Changing a nanobody against cytidine deaminase

The target was cytidine deaminase from the Terrabacteria group.

Target sequence: MKIDYDKIYISASQARENAYAPYSRFSVGAAVLLRDGRIVAGANVENASYPLAICAERAALTAAYGAGARKEDIAAIGVVGATDLPISPCGACRQVIAELMDADAEVILYNLKKEKKIFRVKDLLPYPFEAGVLSDER

Starting nanobody sequence, numbered sequentially: QVQLQESGGGLVQAGGSLRLSCAASGSIKSNGIEGWYRQAPGKEREFVAAILPRGNTIYADSVKGRFTISRDNAKNTVYLQMNSLKPEDTAVYYCAVFHVVVMDVEYWGQGTQVTVSS

Co-folded model of the target and the binder:
């Protein structure tokens, strides 16, 4: 599948307009591209109890899974924020991406000038927490 | 049922300008994404520009700084101002309306030919 980067950027940018970020004033949008061409978008949703805030990447990925998608169905995720360089996902969101997307799937990071950096999932978090490190007998 | 009608295409010398219009008939929600795509002979349809519901604009790299998308909600019309035209801008230009929930193009216009002579 050829990835339509413009569709991803448009969708993530539209989702960003709907972010709920009254506390940080920092709005982020994300767009999950499925291999069938559909987009599932999300934006960050903050909470007065800060640990309950949900990043845009998690919102989009959990919505995609709720709609029946699985990691083999996901071709890419795009993320956009108002940063000087293309936005850098926080560590928690990198772990969410590593869990829910294939290692070779693309992560496209944007700023509002449409400047981008492209990574594979495996490039964003070295040595992520994986199910293979868990033990039934510990 | 939404119908989109482009106008303003034609033949222009390199370096010239054209203004495309896209008039919508029927009900278009004011909070939708509207944009322009183009297709040159033998090539795939490619993105040109979009305007988001809150007025933010997005451009393909190849046209940024030369093209400007705008919207007149009172006239239900989207415009593409094309300046500093080049022969490689020659294409059929289509206006498009995205479905904000599905995030895919819901309606396409019929297209208008733009030809830029060297």
């Amino acid at each position: 599948m050829k990835i339509d980067y413009d569709k991803i950027y448009i969708s993530a940018s539209q989702a960003r307009e709907n972010a709920y970020a009254p506390y940080s004033r920092f709005s982020v949008g994300a767009a999950v591209l499925l291999r069938d061409g559909r987009i599932v978008a999300g934006a960050n949703v903050e909470n007065a109890s800060y640990p309950l805030a949900i990043c845009a990447e998690r919102a989009a990925l959990t919505a995609a899974y709720g709609a029946g998608a699985r990691k083999e169905d996901i071709a890419a995720i795009g993320v956009v924020g108002a940063t000087d360089l293309p936005i850098s996902p926080c560590g928690a969101c990198r772990q969410v991406i590593a869990e829910l997307m294939d290692a070779d799937a693309e992560v496209i990071l944007y700023n509002l000038k449409k400047e981008k950096k492209i990574f594979r999932v495996k490039d964003l978090l070295p040595y992520p927490f994986e199910a293979g490190v868990l033990s039934d007998e510990r | 049922q939404v119908q989109l009608q482009e106008s303003g295409g034609g033949l222009v010398q390199a370096g010239g300008s054209l203004r495309l219009s896209c008039a919508a008939s029927g009900s278009i929600k004011s909070n939708g994404i509207e944009g322009w795509y183009r297709q040159a002979p033998g090539k795939e349809r490619e993105f040109v520009a979009a305007i988001l519901p809150r007025g933010n604009t997005i451009y393909a790299d190849s046209v940024k700084g030369r093209f400007t998308i705008s919207r007149d909600n009172a006239k239900n019309t989207v415009y593409l101002q094309m300046n500093s035209l080049k022969p490689e801008d020659t294409a059929v230009y289509y206006c498009a309306v995205f479905h904000v929930v599905v995030m895919d193009v819901e309606y396409w216009g019929q297209g208008t030919q733009v030809t830029v002579s060297s």

All structures and outcomes here were predicted by computer and judged at the binding interface, and none was measured.

The first step made L52H/R54N/M103Q in the starting nanobody, which served as the template, and the predicted result was a large loss of binding. In CDR2, L52 had rested against target S13 and E17, while R54 had hydrogen-bonded to E17. In CDR3, M103 had lain against target S11, Q14 and I39. The variant could not be placed reliably on the target, so its contacts were unknown. Making two greasy side chains polar and shortening the arginine may each have hurt.

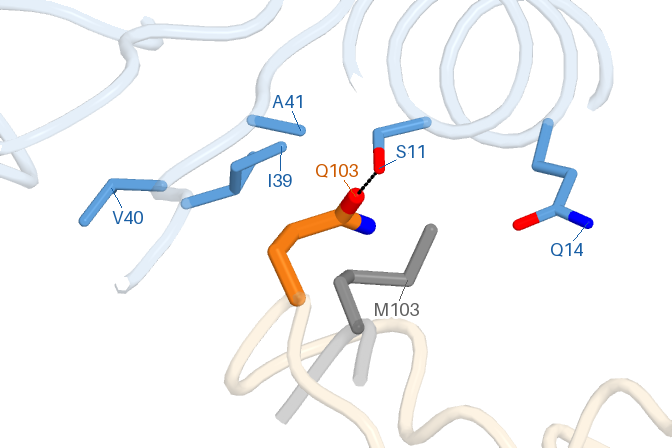
M103Q near target S11, Q14 and I39, with the old side chain in gray, the new one in orange and target residues in blue. Only one of the repeated predictions is pictured each time, with dashes for its possible hydrogen bonds; the description keeps to bonds found in a majority of the models.

For L52F/P53D/R54K, the computed consequence for complex formation was a severe loss. The template's P53 had leaned on target Q14, between two CDR2 residues that touched target E17. No dependable arrangement emerged for the variant. Lysine kept the charge at 54, but aspartate may have been repelled by E17, and phenylalanine may have crowded the space leucine had filled.

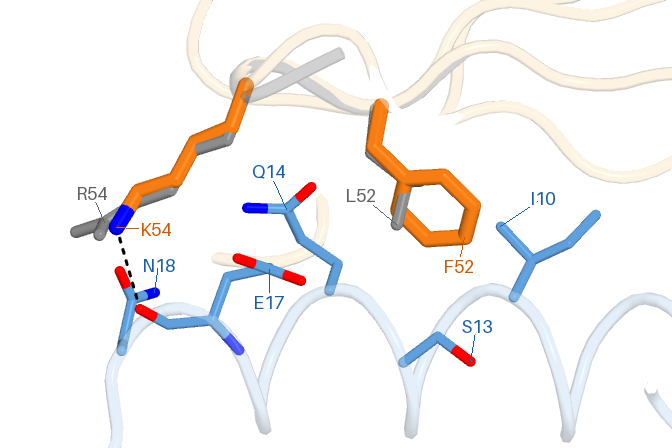
L52F and R54K beside target S13, Q14, E17 and N18.

P53F/Y59S rendered the nanobody far less potent at binding in the prediction. The template's Y59 had only grazed target K114, whereas P53 had sat directly against target Q14. The new complex was too uncertain to read. A large aromatic ring may not have fitted at 53, although removing the tyrosine could also have unsettled the nanobody itself.

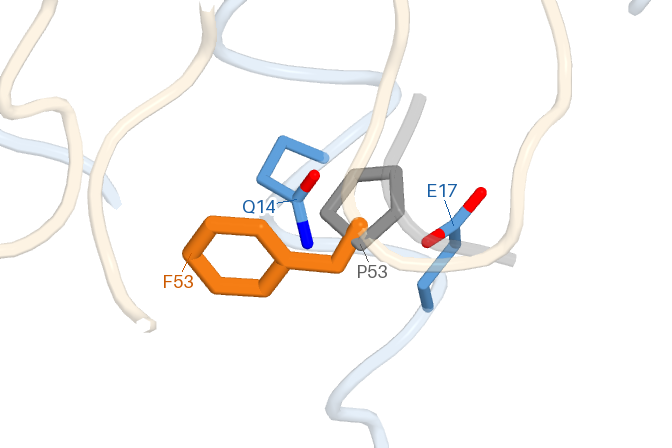
P53F beside target Q14 and E17.

Given I33V/L52F, modelled binding dropped sharply. I33, in CDR1, had nestled against target I10 and Q14, on the same helical surface that L52 touched. Both changes kept hydrophobic side chains, yet no convincing complex formed. This suggested that shape mattered here as well as greasiness, with the phenylalanine seen in an earlier loss again a suspect.

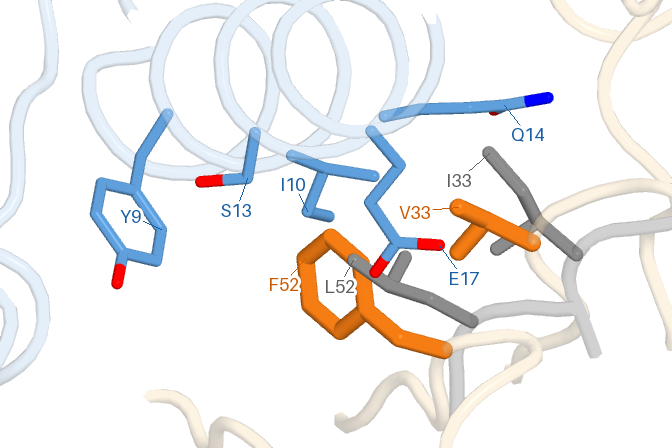
I33V and L52F near target I10, S13, Q14 and E17.

With R54T/M103Y, the expected result was much weaker binding. R54 had both touched target E17 and hydrogen-bonded to it, and M103 had reached across to target I39. The variant found no trustworthy position. Threonine lacked arginine's reach and positive charge, and tyrosine was stiffer and bulkier than methionine, so either could have been responsible.

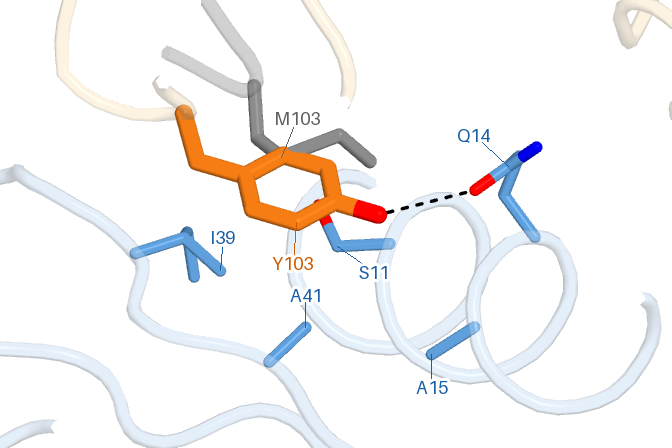
M103Y near target S11, Q14 and I39.

The predicted effect of I33T/F98V/M103D on complex formation was about neutral, and the template was kept. T33 preserved the contact with target I10 and hydrogen-bonded to target Q14. In CDR3, F98 had brushed I10 and V98 brushed Q14 instead, while D103 lost methionine's contacts. Elsewhere, nanobody E106 gained a salt bridge to target K7, and nanobody K64 lost its hydrogen bond to the backbone of target K113. Gains and losses apparently balanced, and methionine at 103 was evidently dispensable in this combination.

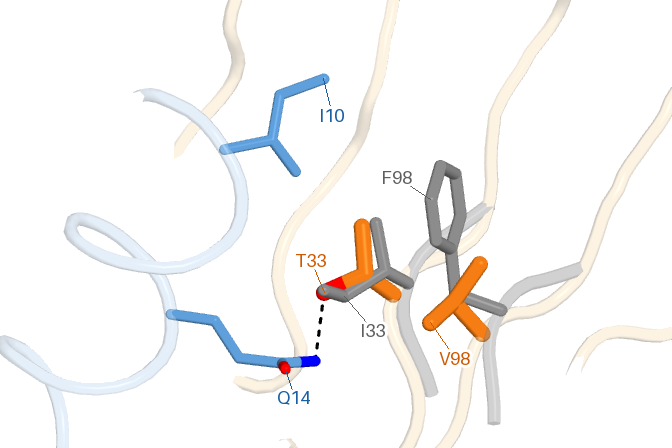
I33T and F98V beside target I10 and Q14.

L52K/P53E made the nanobody a much poorer binder by computation. Two nonpolar residues that had fitted against target S13, Q14 and E17 became long, charged ones, and the complex could no longer be modelled with confidence. Burying charges is costly unless they find partners, and the glutamate may also have been repelled by target E17.

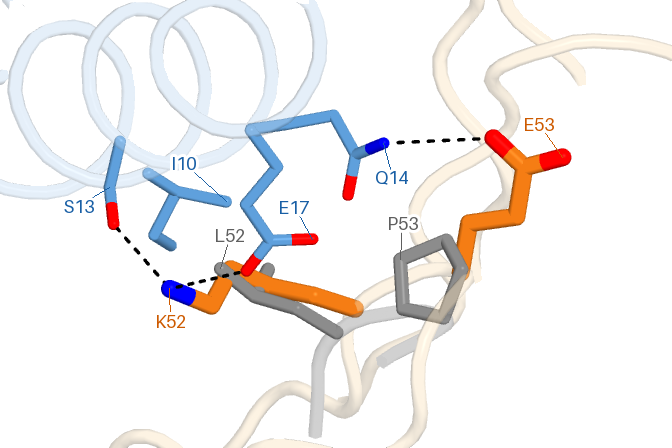
L52K and P53E near target S13, Q14 and E17.

Predicted binding fell steeply with I33L/Y59V/D104N. D104, in CDR3, had formed a salt bridge with target K7, which neutral asparagine could not reproduce. Leucine also moved the branch point of a side chain that had fitted against target I10 and Q14, and valine removed the ring that had grazed target K114. With no reliable structure for the variant, the missing charge remained only one plausible cause.

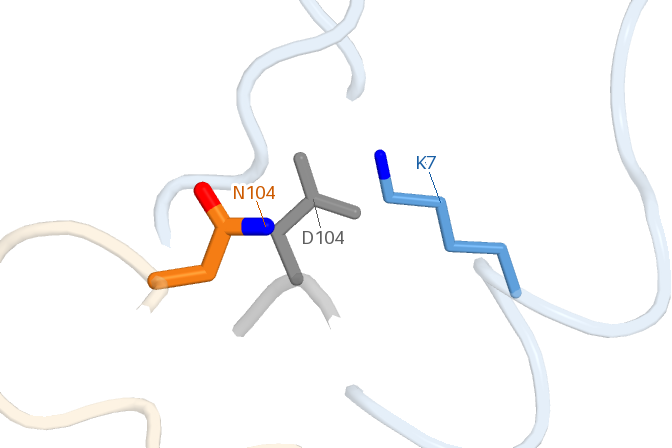
D104N beside target K7, with the variant laid onto the template's pose.

Introducing A50R/F98Y brought a large predicted loss of binding. A50, in CDR2, had made no lasting contact with the target, and F98 had only skimmed target I10, so the old contacts explained little. The variant's placement was uncertain. Arginine may have needed more room than alanine left, or tyrosine's hydroxyl may have suited the nonpolar surroundings poorly.

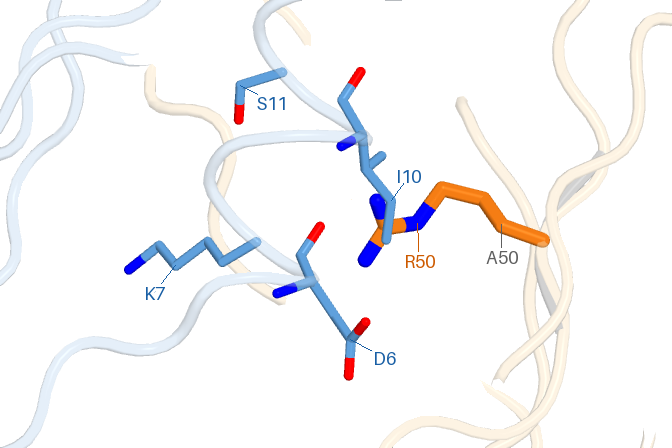
A50R near target D6, K7, I10 and S11, with the variant laid onto the template's pose.

For R54N/I58E/M103Q, the modelled consequence was a major setback to complex formation. I58, in CDR2, had been tucked against target Y9, I10 and K114, and no credible complex replaced that arrangement. Glutamate could in principle have paired with the lysine, but would have matched the two hydrophobic residues badly. The other two changes had already appeared in a large loss, so I58E could not be singled out.

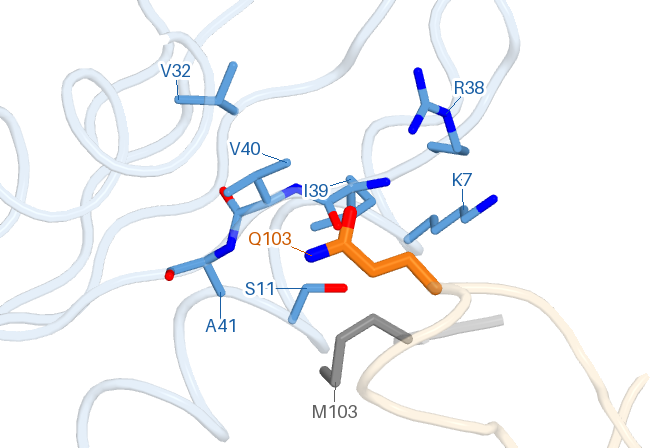
M103Q near target S11 and I39, with the variant laid onto the template's pose.

I58D/M103H left the nanobody far less potent in the model. Again an acid replaced the isoleucine that had covered target Y9 and I10, and again the binding arrangement was unresolved. Histidine might have fitted poorly where methionine had met target S11, Q14 and I39. Since 103 had tolerated one drastic substitution, however, the lost hydrophobic contact at 58 seemed the likelier cause.

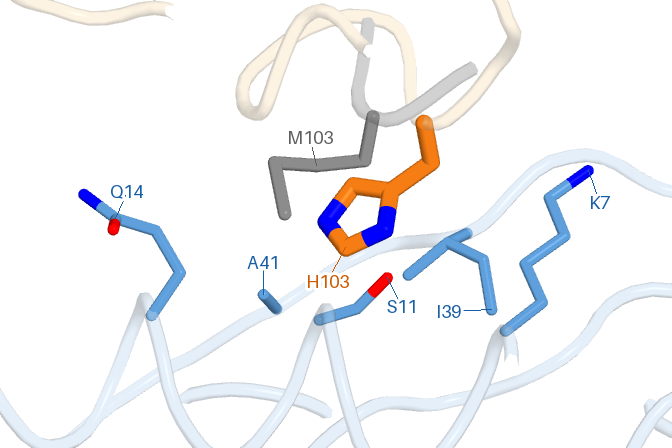
M103H near target S11, Q14 and I39, with the variant laid onto the template's pose.

Given I33R/R54K, computed binding declined heavily. Lysine kept a long, positive side chain for the site near target E17, whereas arginine put bulk and charge where I33 had met target I10 and Q14. The variant did not settle into a clear position. As the small threonine had been accommodated at 33, crowding there was a reasonable inference.

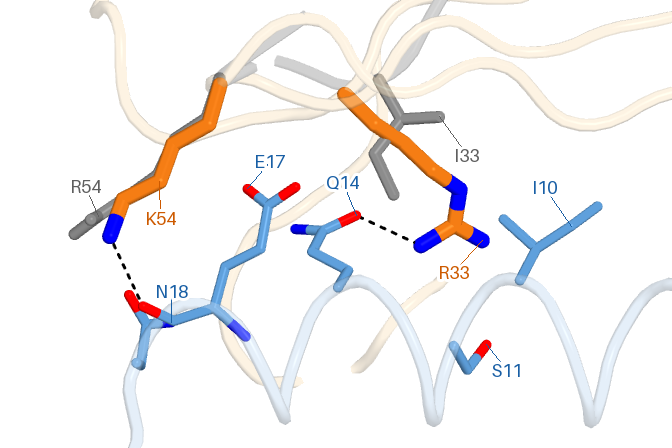
I33R and R54K near target I10, Q14, E17 and N18.

Adopting I33Y/L52I/D104N was predicted to weaken binding greatly. Tyrosine enlarged the side chain facing target I10 and Q14, isoleucine reshaped the one facing target S13 and E17, and asparagine removed the charge paired with target K7. Three template contacts were thus disturbed at once, and without a dependable structure their costs could not be separated.

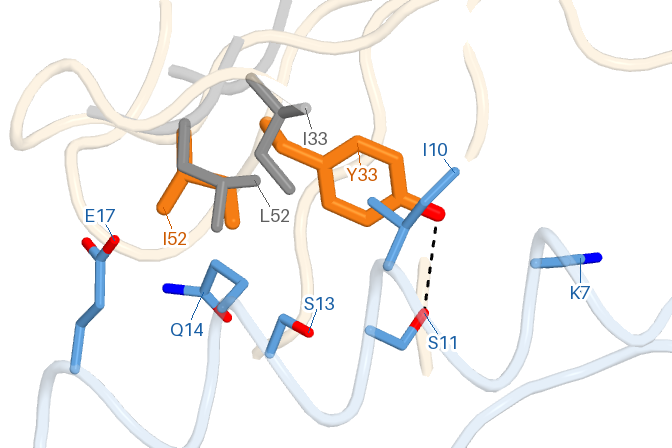
I33Y and L52I near target I10, S13, Q14 and E17.

The computed consequence of G55L/N56T for complex formation was a gain, and this variant became the template. N56, in CDR2, had hydrogen-bonded to target E17. T56 did so through both side chain and backbone, and also pressed against the glutamate. L55 merely grazed E17, where glycine had made no steady contact. Nanobody F98 settled onto target I10, while M103 left target Q14. Threonine's hydroxyl and methyl groups seemed well suited to holding E17, although the step did not isolate their effect.

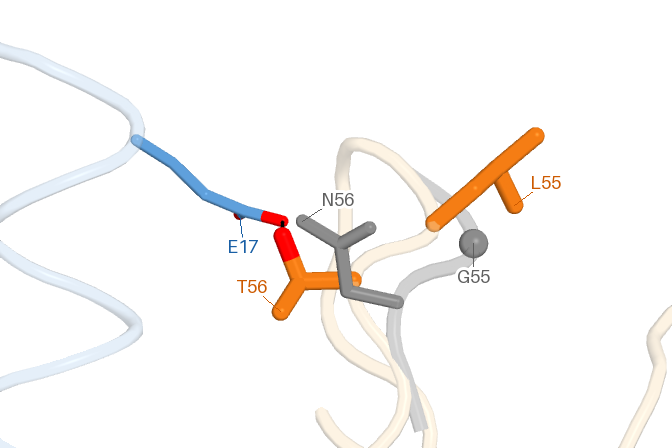
G55L and N56T beside target E17.

I33L/L52W/F98Y rendered the nanobody much less potent than the new template in the prediction. L52 had been touching target S13, Q14 and E17, while I33 and F98 had both met target I10. No reliable complex was obtained. Tryptophan may have been too large for a site that leucine already filled, but the other two changes had each accompanied a loss before.

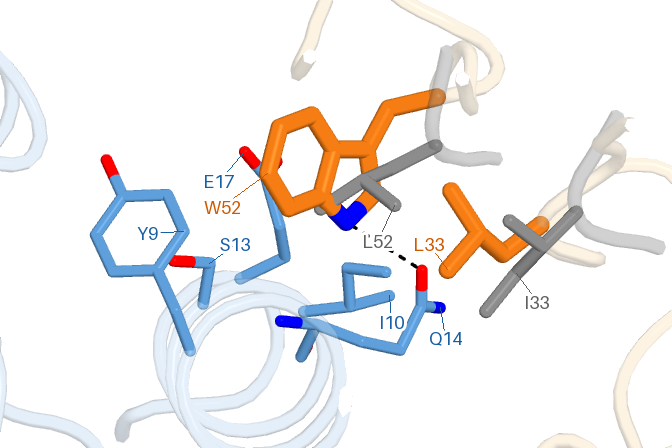
I33L and L52W near target I10, S13, Q14 and E17.

With R54K/V101I/V102T, predicted binding rose, and all three changes entered the template. K54 retained what R54 had offered: a main-chain hydrogen bond and close contact with target E17, and a hydrogen bond to target N18. It also bonded to the backbone of E17, as arginine had in the starting design. The CDR3 changes stayed at the margin, with I101 brushing target I39 and T102 brushing K7 and I39, while M103 lost its hold on I39. Lysine was the likeliest contributor, suggesting that its earlier losses had come from the accompanying changes.

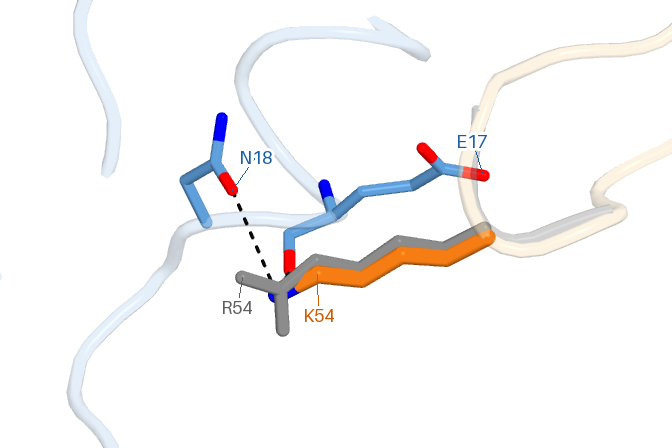
R54K beside target E17 and N18.

Making L52H/L55N led to a large expected loss of binding. The template's L55 had scarcely reached target E17, while L52 had lain across target S13, Q14 and E17. The variant's position was again unresolved. A polar ring at 52 seemed the more probable problem, consistent with the losses that had accompanied every replacement of that leucine.

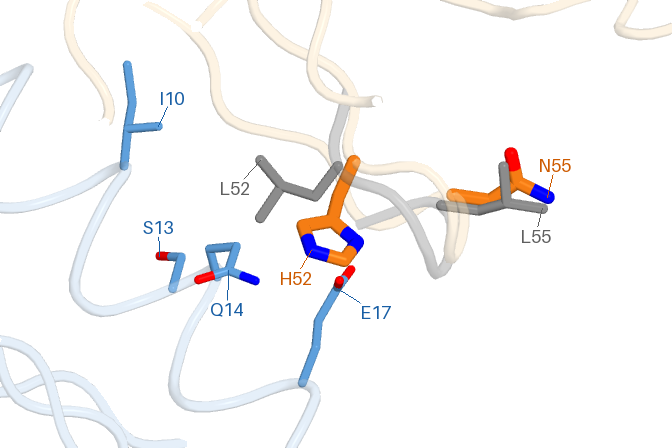
L52H and L55N near target S13, Q14 and E17, with the variant laid onto the template's pose.

For P53T/L55G, the modelled effect on complex formation was an improvement, and both changes were kept. In this template, P53 had only lightly touched target Q14 and E17. T53 sat against Q14 and hydrogen-bonded to both residues through its backbone and side chain. Proline lacks a backbone NH and a hydroxyl, and threonine supplied both, apparently without the bulk or negative charge of the earlier replacements. The restored G55 grazed E17 just as leucine had, though its flexibility may have helped the loop.

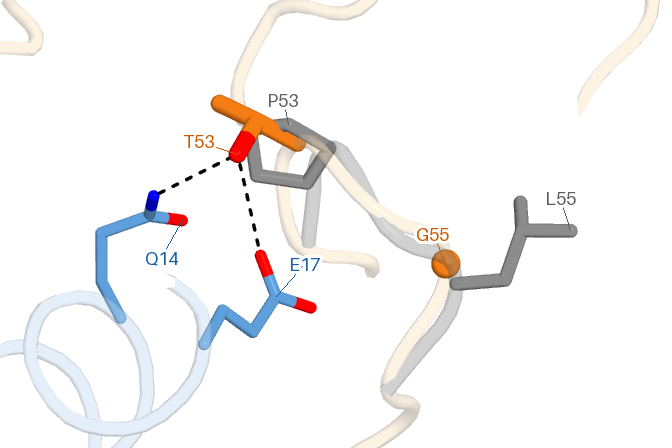
P53T and L55G beside target Q14 and E17.

That variant was the best design overall. It differed from the start by P53T/R54K/N56T/V101I/V102T, had a confidently modelled interface, and was predicted to bind far better.

Final nanobody sequence: QVQLQESGGGLVQAGGSLRLSCAASGSIKSNGIEGWYRQAPGKEREFVAAILTKGTTIYADSVKGRFTISRDNAKNTVYLQMNSLKPEDTAVYYCAVFHVITMDVEYWGQGTQVTVSS

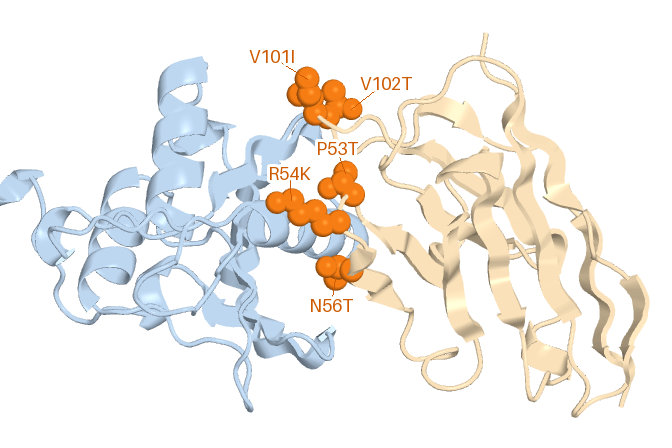
The whole final complex, with the target in pale blue, the nanobody in pale orange and side chains that differ from the start as orange spheres.

The predictions favored a binder whose CDR2 surrounded target Q14, E17 and N18 with hydrogen-bonding groups. Small hydroxyl-bearing threonines suited positions 53 and 56, and a long, positive side chain suited 54, with lysine in the best design. Position 55 needed no side chain.

Beside this polar cluster, the predictions favored closely fitting hydrophobic residues: L52 against target S13, Q14 and E17, I33 against Q14, I58 against Y9, I10 and K114, framework F47 against D6 and I10, and F98 against I10. Nanobody D104 supplied an acid for target K7, and framework K64 bonded to the backbone of target K113. M103 touched target I10 and S11, but appeared less essential.

The predictions argued against replacing L52, placing acids at 53 or 58, adding bulk at 33, 50 or 53, putting short neutral residues at 54 or tyrosine at 98, and neutralizing D104. Each of these was tried only alongside other changes, so each remains a tentative warning about its position.